The target was the virulence-associated protein from Xenorhabdus.

Target sequence: MTKRMPPHPECYISEEMVHLNMSLKELAQAMDVSPSTIWQLVEGRVAVTPAMAVRLSIALGSTAEMWLRLQEAYTAAIEK

Starting nanobody sequence: QVQLQESGGGLVQPGGSLRLSCAASGRTFNIRSMSWFRQAPGKEREFVAVAYVRLGDTFYADSVQGRFTVSRDDAKNTVYLQMNSLKPEDTAVYYCAIKLEGSPGPEYAYWGQGTQVTVSA

Nothing here was measured; all structures and effects on binding were computed predictions.

## Variant 1: L55N and F59N

The starting nanobody served as the first template for two changes in CDR2, L55N and F59N. Its Leu55 had rested against target Met17 and Val18, and its Phe59 against target Leu24, Pro35, Ser36 and Trp39. When the binder carried both asparagines, its predicted affinity fell sharply.

Asn55 kept only Val18, and Asn59 only Leu24. Small polar amides probably covered this largely hydrophobic surface poorly, although the cost of each could not be separated.

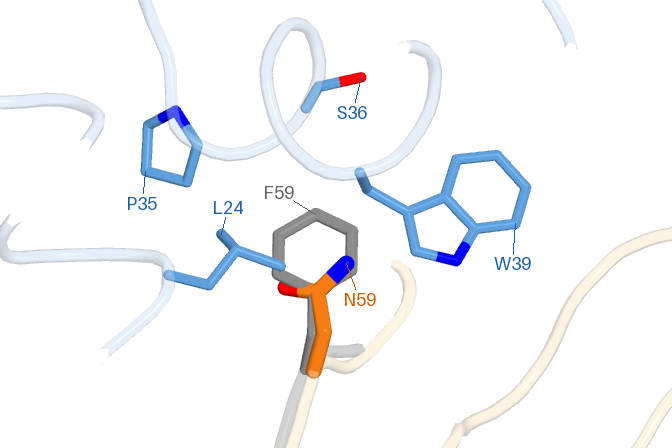
F59N beside target Leu24, Pro35, Ser36 and Trp39, with the old side chain in gray, the new one in orange and target residues in blue. Throughout, dashed lines are the polar contacts of just the one model drawn; only those that persist from model to model count as bonds in the text.

## Variant 2: K99R and G105E

K99R and G105E both lay in CDR3. Lys99 had formed a salt bridge with target Glu43 and a hydrogen bond to its backbone, while Gly105 had only grazed the target. The predicted effect on binding was favorable, and this variant became the template.

Arg99 bridged target Glu10 and Glu43 and bonded to the backbone of Val42. Glu105 lay against target Tyr74 and hydrogen-bonded to it. Nearby, binder Pro104 gained contact with target Met5 and a backbone hydrogen bond with His8, which binder Pro106 also touched. Together, the changes seemed to seat the loop more fully.

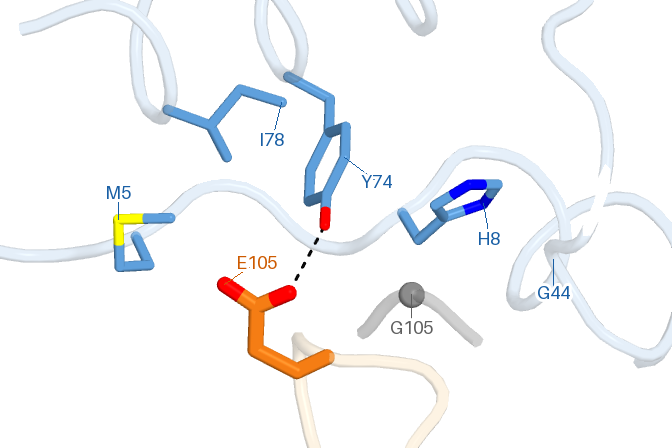
G105E with target Met5, His8, Gly44, Tyr74 and Ile78.

## Variant 3: D57T

D57T replaced a CDR2 aspartate that had touched target Ser23 and Leu24 and hydrogen-bonded to the Leu24 backbone. Compared with the template, the variant was predicted to bind more weakly.

Thr57 hardly reached either residue. Its short, branched side chain probably could not place an oxygen where the carboxylate had accepted the bond.

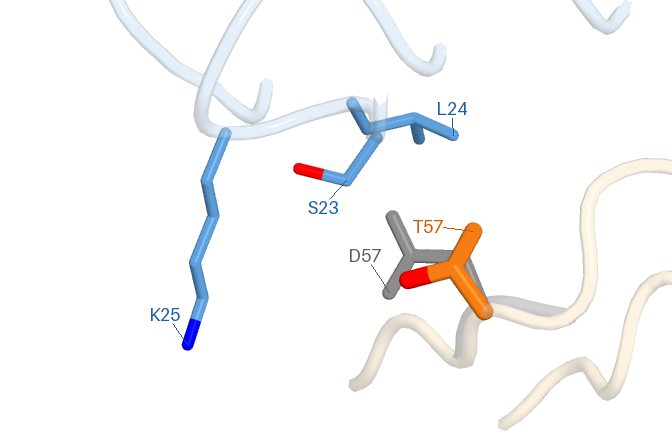
D57T near target Ser23, Leu24 and Lys25.

## Variant 4: D57N and P106K

D57N altered the same aspartate beside target Ser23 and Leu24, while P106K replaced a CDR3 proline lying against target His8 and Gly44. With these changes, the binder's computed affinity dropped steeply.

The variant could not be placed reliably on the target, so no contacts were available to explain the loss or assign it to either change.

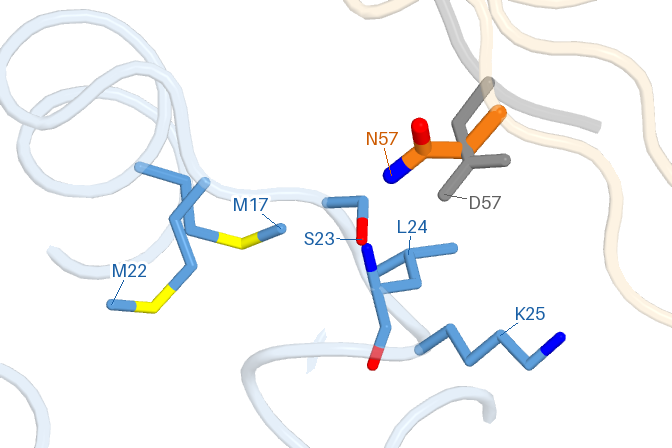
D57N with target Met17, Met22, Ser23, Leu24 and Lys25.

## Variant 5: E105G

E105G restored the binder's original glycine, removing the side chain that had met target Tyr74. The modelled effect on binding was unfavorable.

Gly105 still bonded to Tyr74 through its backbone, but the packing was gone, and binder Pro104 lost its hold on target Met5 and His8. Because the binder retained Arg99, this reversal isolated a contribution from Glu105, which probably helped position the surrounding loop.

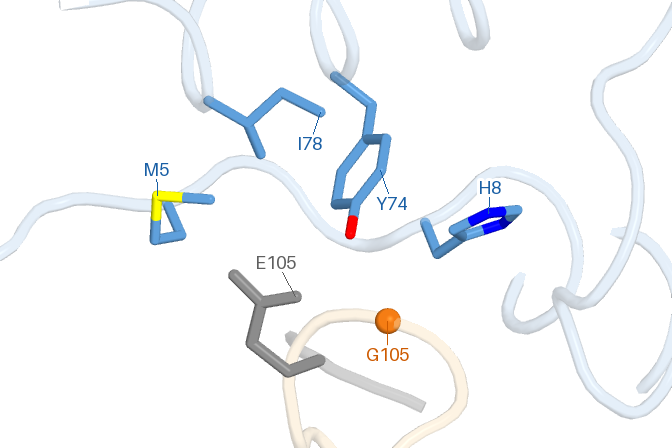
E105G beside target Met5, His8, Tyr74 and Ile78.

## Variant 6: G56R

G56R put arginine in place of a CDR2 glycine that had made no lasting contact with the target. Against the template, the variant was predicted to bind more tightly, and it was carried forward as the new template.

Arg56 made no lasting contact either, so the contacts did not explain the gain. Longer-range attraction to acidic target residues or an altered loop shape remained possibilities.

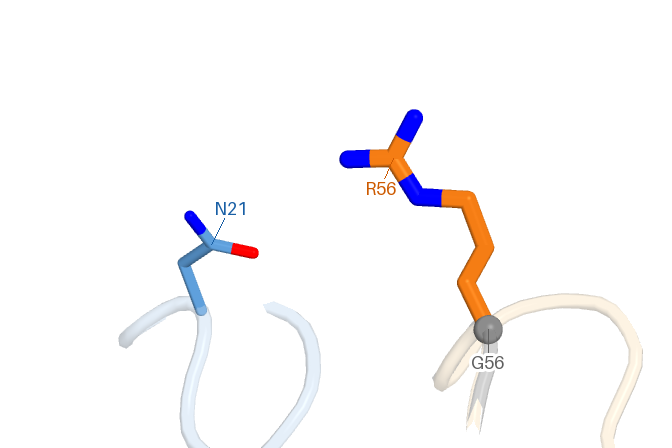
G56R near target Asn21.

## Variant 7: R32M

R32M removed a positive charge from CDR1. Arg32 had formed a salt bridge with target Glu10 and hydrogen bonds to Ser14 and the Val42 backbone. Once the binder carried methionine there, its expected affinity fell a long way.

Met32 only leaned on Val42, and in CDR3 Pro104 lost its bond to target His8. Methionine offered length without a charge or a hydrogen-bond donor, which likely made it a poor partner for this polar site.

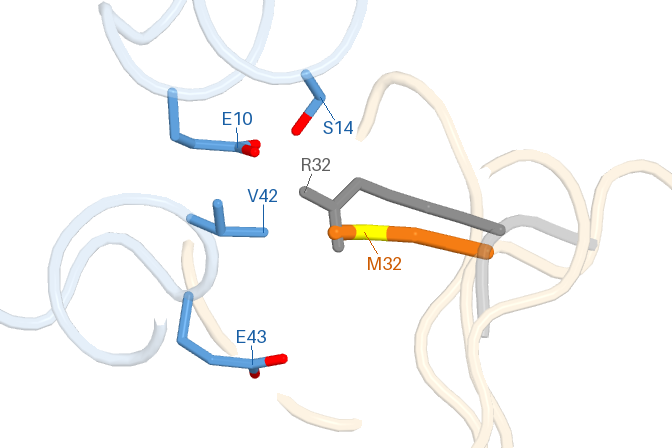
R32M with target Glu10, Ser14, Val42 and Glu43.

## Variant 8: Y52F and L55V

Y52F and L55V trimmed two CDR2 side chains. Tyr52 had touched target Leu24 and Val42 and hydrogen-bonded to Glu43, while Leu55 had covered target Met17 and Val18. The computed effect on binding was strongly unfavorable.

Phe52 packed more widely, adding target Trp39 and Glu43, but lacked the hydroxyl for the hydrogen bond. Val55 merely skimmed the surface. Either loss could have been responsible, and new bonds from binder Asp57 and Thr58 to target Lys25 did not compensate.

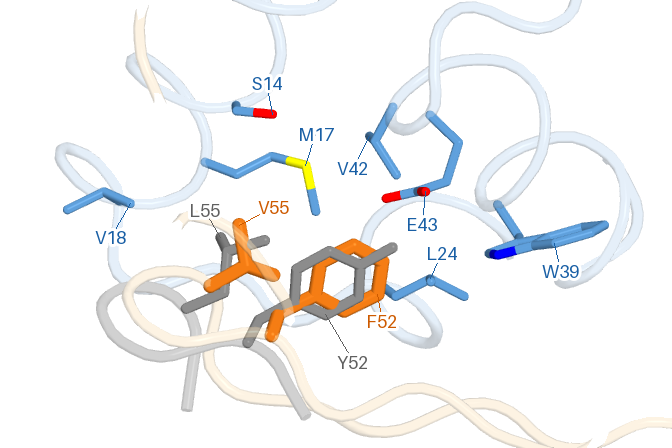
Y52F and L55V among target Ser14, Met17, Val18, Leu24, Trp39, Val42 and Glu43.

## Variant 9: R32G and P104S

R32G removed the side chain that had bonded to target Glu10, Ser14 and Val42, and P104S replaced the proline at target Met5 and His8. The variant was predicted to bind far more weakly than the template.

Gly32 had no stable contact, whereas Ser104 kept Met5 and exchanged the His8 bond for a backbone bond to target Tyr74. Losing the charge at binder position 32 was a plausible cause, as with R32M, though a more flexible CDR3 might also have contributed.

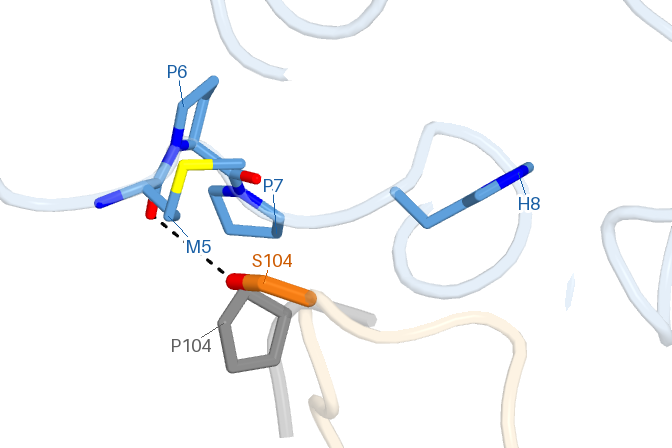
P104S beside target Met5, Pro6, Pro7 and His8.

## Variant 10: R99L

R99L replaced the CDR3 arginine that had paired with target Glu10 and Glu43 and bonded to the Val42 backbone. With leucine in its place, the binder's predicted affinity declined steeply.

Leu99 only brushed Glu43, and binder Pro104 lost its bond to target His8. A shorter, nonpolar side chain presumably had little to offer the two carboxylates.

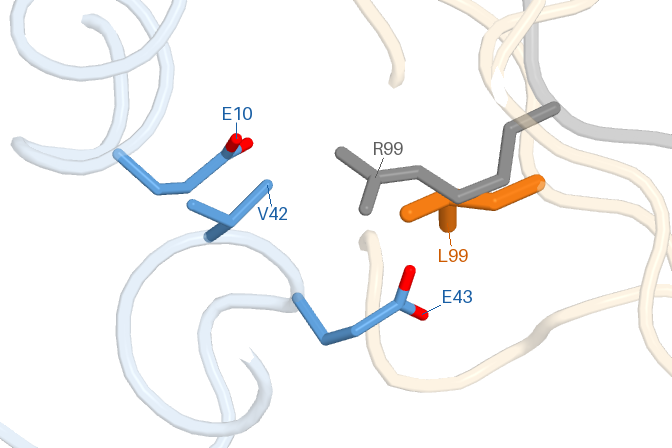
R99L with target Glu10, Val42 and Glu43.

## Variant 11: F59E and R99K

F59E replaced the ring lying on target Pro35, Ser36 and Trp39, while R99K returned the arginine at target Glu10 and Glu43 to lysine. The predicted effect on binding was highly unfavorable.

No dependable structure of the complex emerged, leaving the new contacts unknown. A charge on the hydrophobic patch was a reasonable suspect, since the starting design had accommodated Lys99, but neither change was isolated.

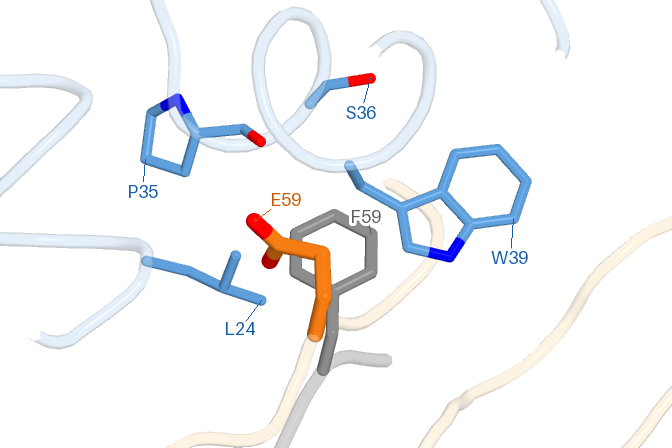
F59E with target Leu24, Pro35, Ser36 and Trp39.

## Variant 12: Y108D

Y108D changed a CDR3 tyrosine that had hydrogen-bonded to target Glu43. Relative to the template, the variant's modelled binding was weaker.

Asp108 made no persistent contact, and binder Pro104 lost target Met5 and His8. Aspartate was probably too short to reach Glu43, and its negative charge would not have suited that partner.

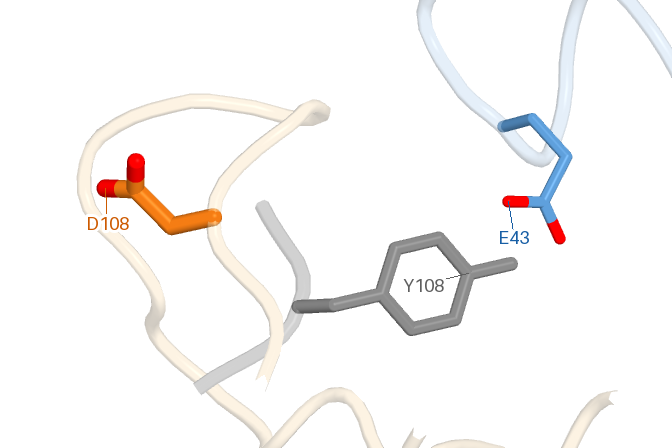
Y108D near target Glu43.

## Variant 13: Y52H and R56K

Y52H altered the tyrosine that had met target Leu24, Val42 and Glu43, and R56K replaced an arginine with no regular target partner. When the binder carried this pair, its computed affinity fell greatly.

His52 scarcely touched Val42 and Glu43, Lys56 found no partner, and binder Tyr108 also lost its bond to Glu43. The smaller ring likely failed to reproduce tyrosine's reach and packing, although a cost from R56K could not be excluded.

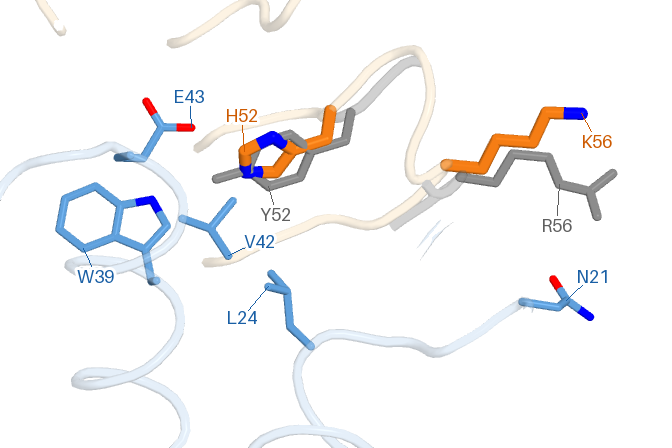
Y52H and R56K with target Asn21, Leu24, Trp39, Val42 and Glu43.

## Variant 14: F59Q

F59Q changed only the phenylalanine that had covered target Pro35, Ser36 and Trp39. Its expected effect on binding was very unfavorable.

Gln59 retained Trp39 alone, and a new salt bridge from binder Arg32 to target Glu43 did not make up the difference. Consistent with the asparagine and glutamate variants, this patch appeared to prefer a broad nonpolar ring.

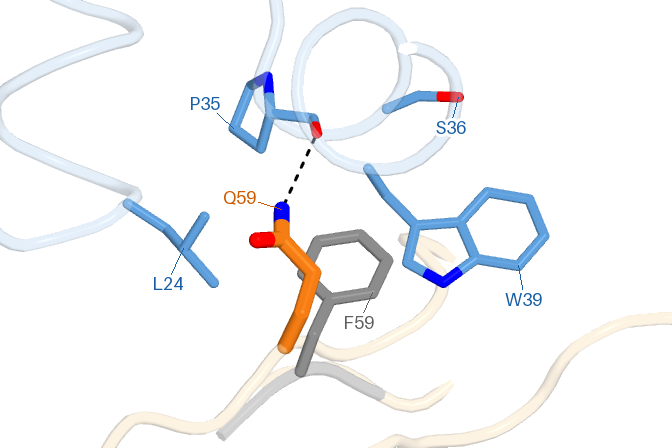
F59Q beside target Leu24, Pro35, Ser36 and Trp39.

## Variant 15: R32K

R32K substituted lysine for the arginine bonded to target Glu10, Ser14 and the Val42 backbone. The variant was predicted to bind more tightly than the template and took its place.

Lys32 kept the Glu10 salt bridge and the Ser14 hydrogen bond but gave up Val42. Alongside the methionine and glycine variants, this suggested that the positive charge mattered and the backbone bond was dispensable. The contacts did not reveal why lysine surpassed arginine.

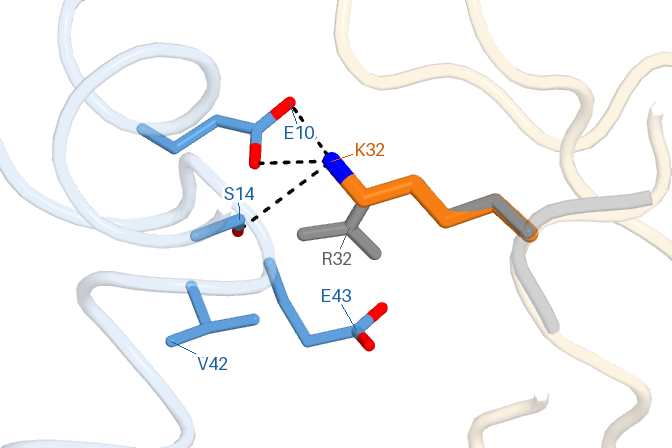
R32K with target Glu10, Ser14, Val42 and Glu43.

## Variant 16: D57N and P104D

D57N neutralized the aspartate at target Ser23 and Leu24, and P104D replaced the proline at target Met5 and His8. The modelled effect on binding was strongly unfavorable.

Asn57 kept Ser23 and the bond to the Leu24 backbone. Asp104, however, held no stable contact, while binder Glu105 lost target Tyr74 and binder Pro106 lost target Gly44. Removing the rigid proline may have unsettled CDR3, but D57N had also been present in variant 4 and could have contributed to both losses.

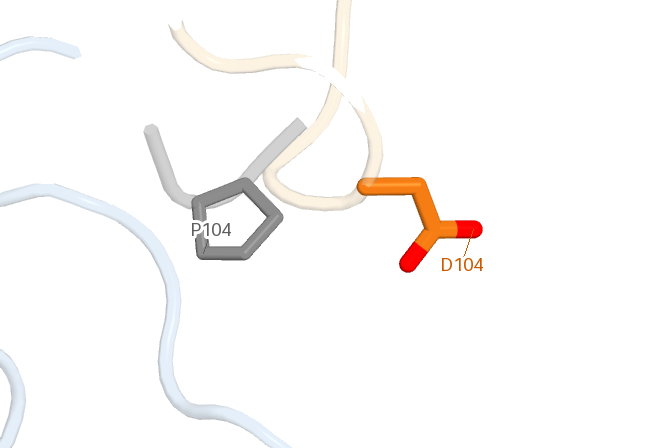
P104D, with the old binder laid onto the new pose and no target residue close enough to be drawn.

## The resulting design

The best design was variant 15, which carried R32K, G56R, K99R and G105E and was predicted to bind far better than the starting nanobody.

Final sequence: QVQLQESGGGLVQPGGSLRLSCAASGRTFNIKSMSWFRQAPGKEREFVAVAYVRLRDTFYADSVQGRFTVSRDDAKNTVYLQMNSLKPEDTAVYYCAIRLEGSPEPEYAYWGQGTQVTVSA

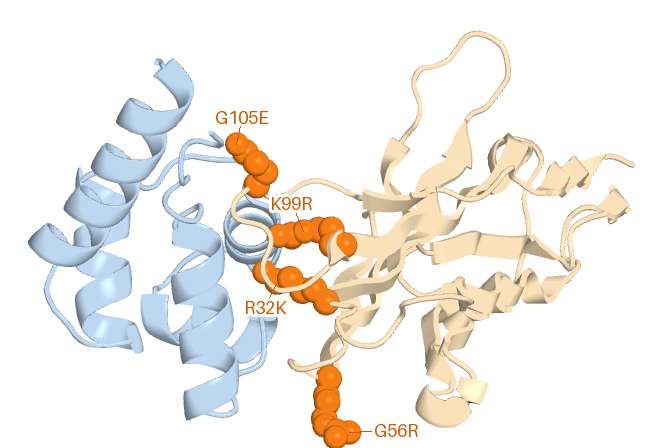
The whole final complex, with the target in pale blue, the binder in pale orange and side chains that differ from the start as orange spheres.

The predictions favored a binder that met the target's glutamates with positive charges and hydrogen-bond donors. Binder Lys32 and Arg99 served target Glu10, while binder Arg99, Tyr52 and Tyr108 served target Glu43. Hydrophobic patches appeared to need sizeable nonpolar partners: binder Phe59 on target Pro35 and Trp39 and, less certainly, binder Leu55 on target Met17 and Val18. Binder Phe47 and Arg54 also contacted the target but were never varied.

Elsewhere in the binder, the predictions favored Asp57 against the target's Leu24 backbone, Glu105 against target Tyr74, and Arg56 for reasons the contacts left open. Pro104 and Pro106 seemed worth keeping, although neither was changed alone. The changes to avoid, by these predictions, were removing the charge at binder position 32 or 99, placing a polar side chain at 59, and shortening the side chains that reached target Glu43 and Tyr74.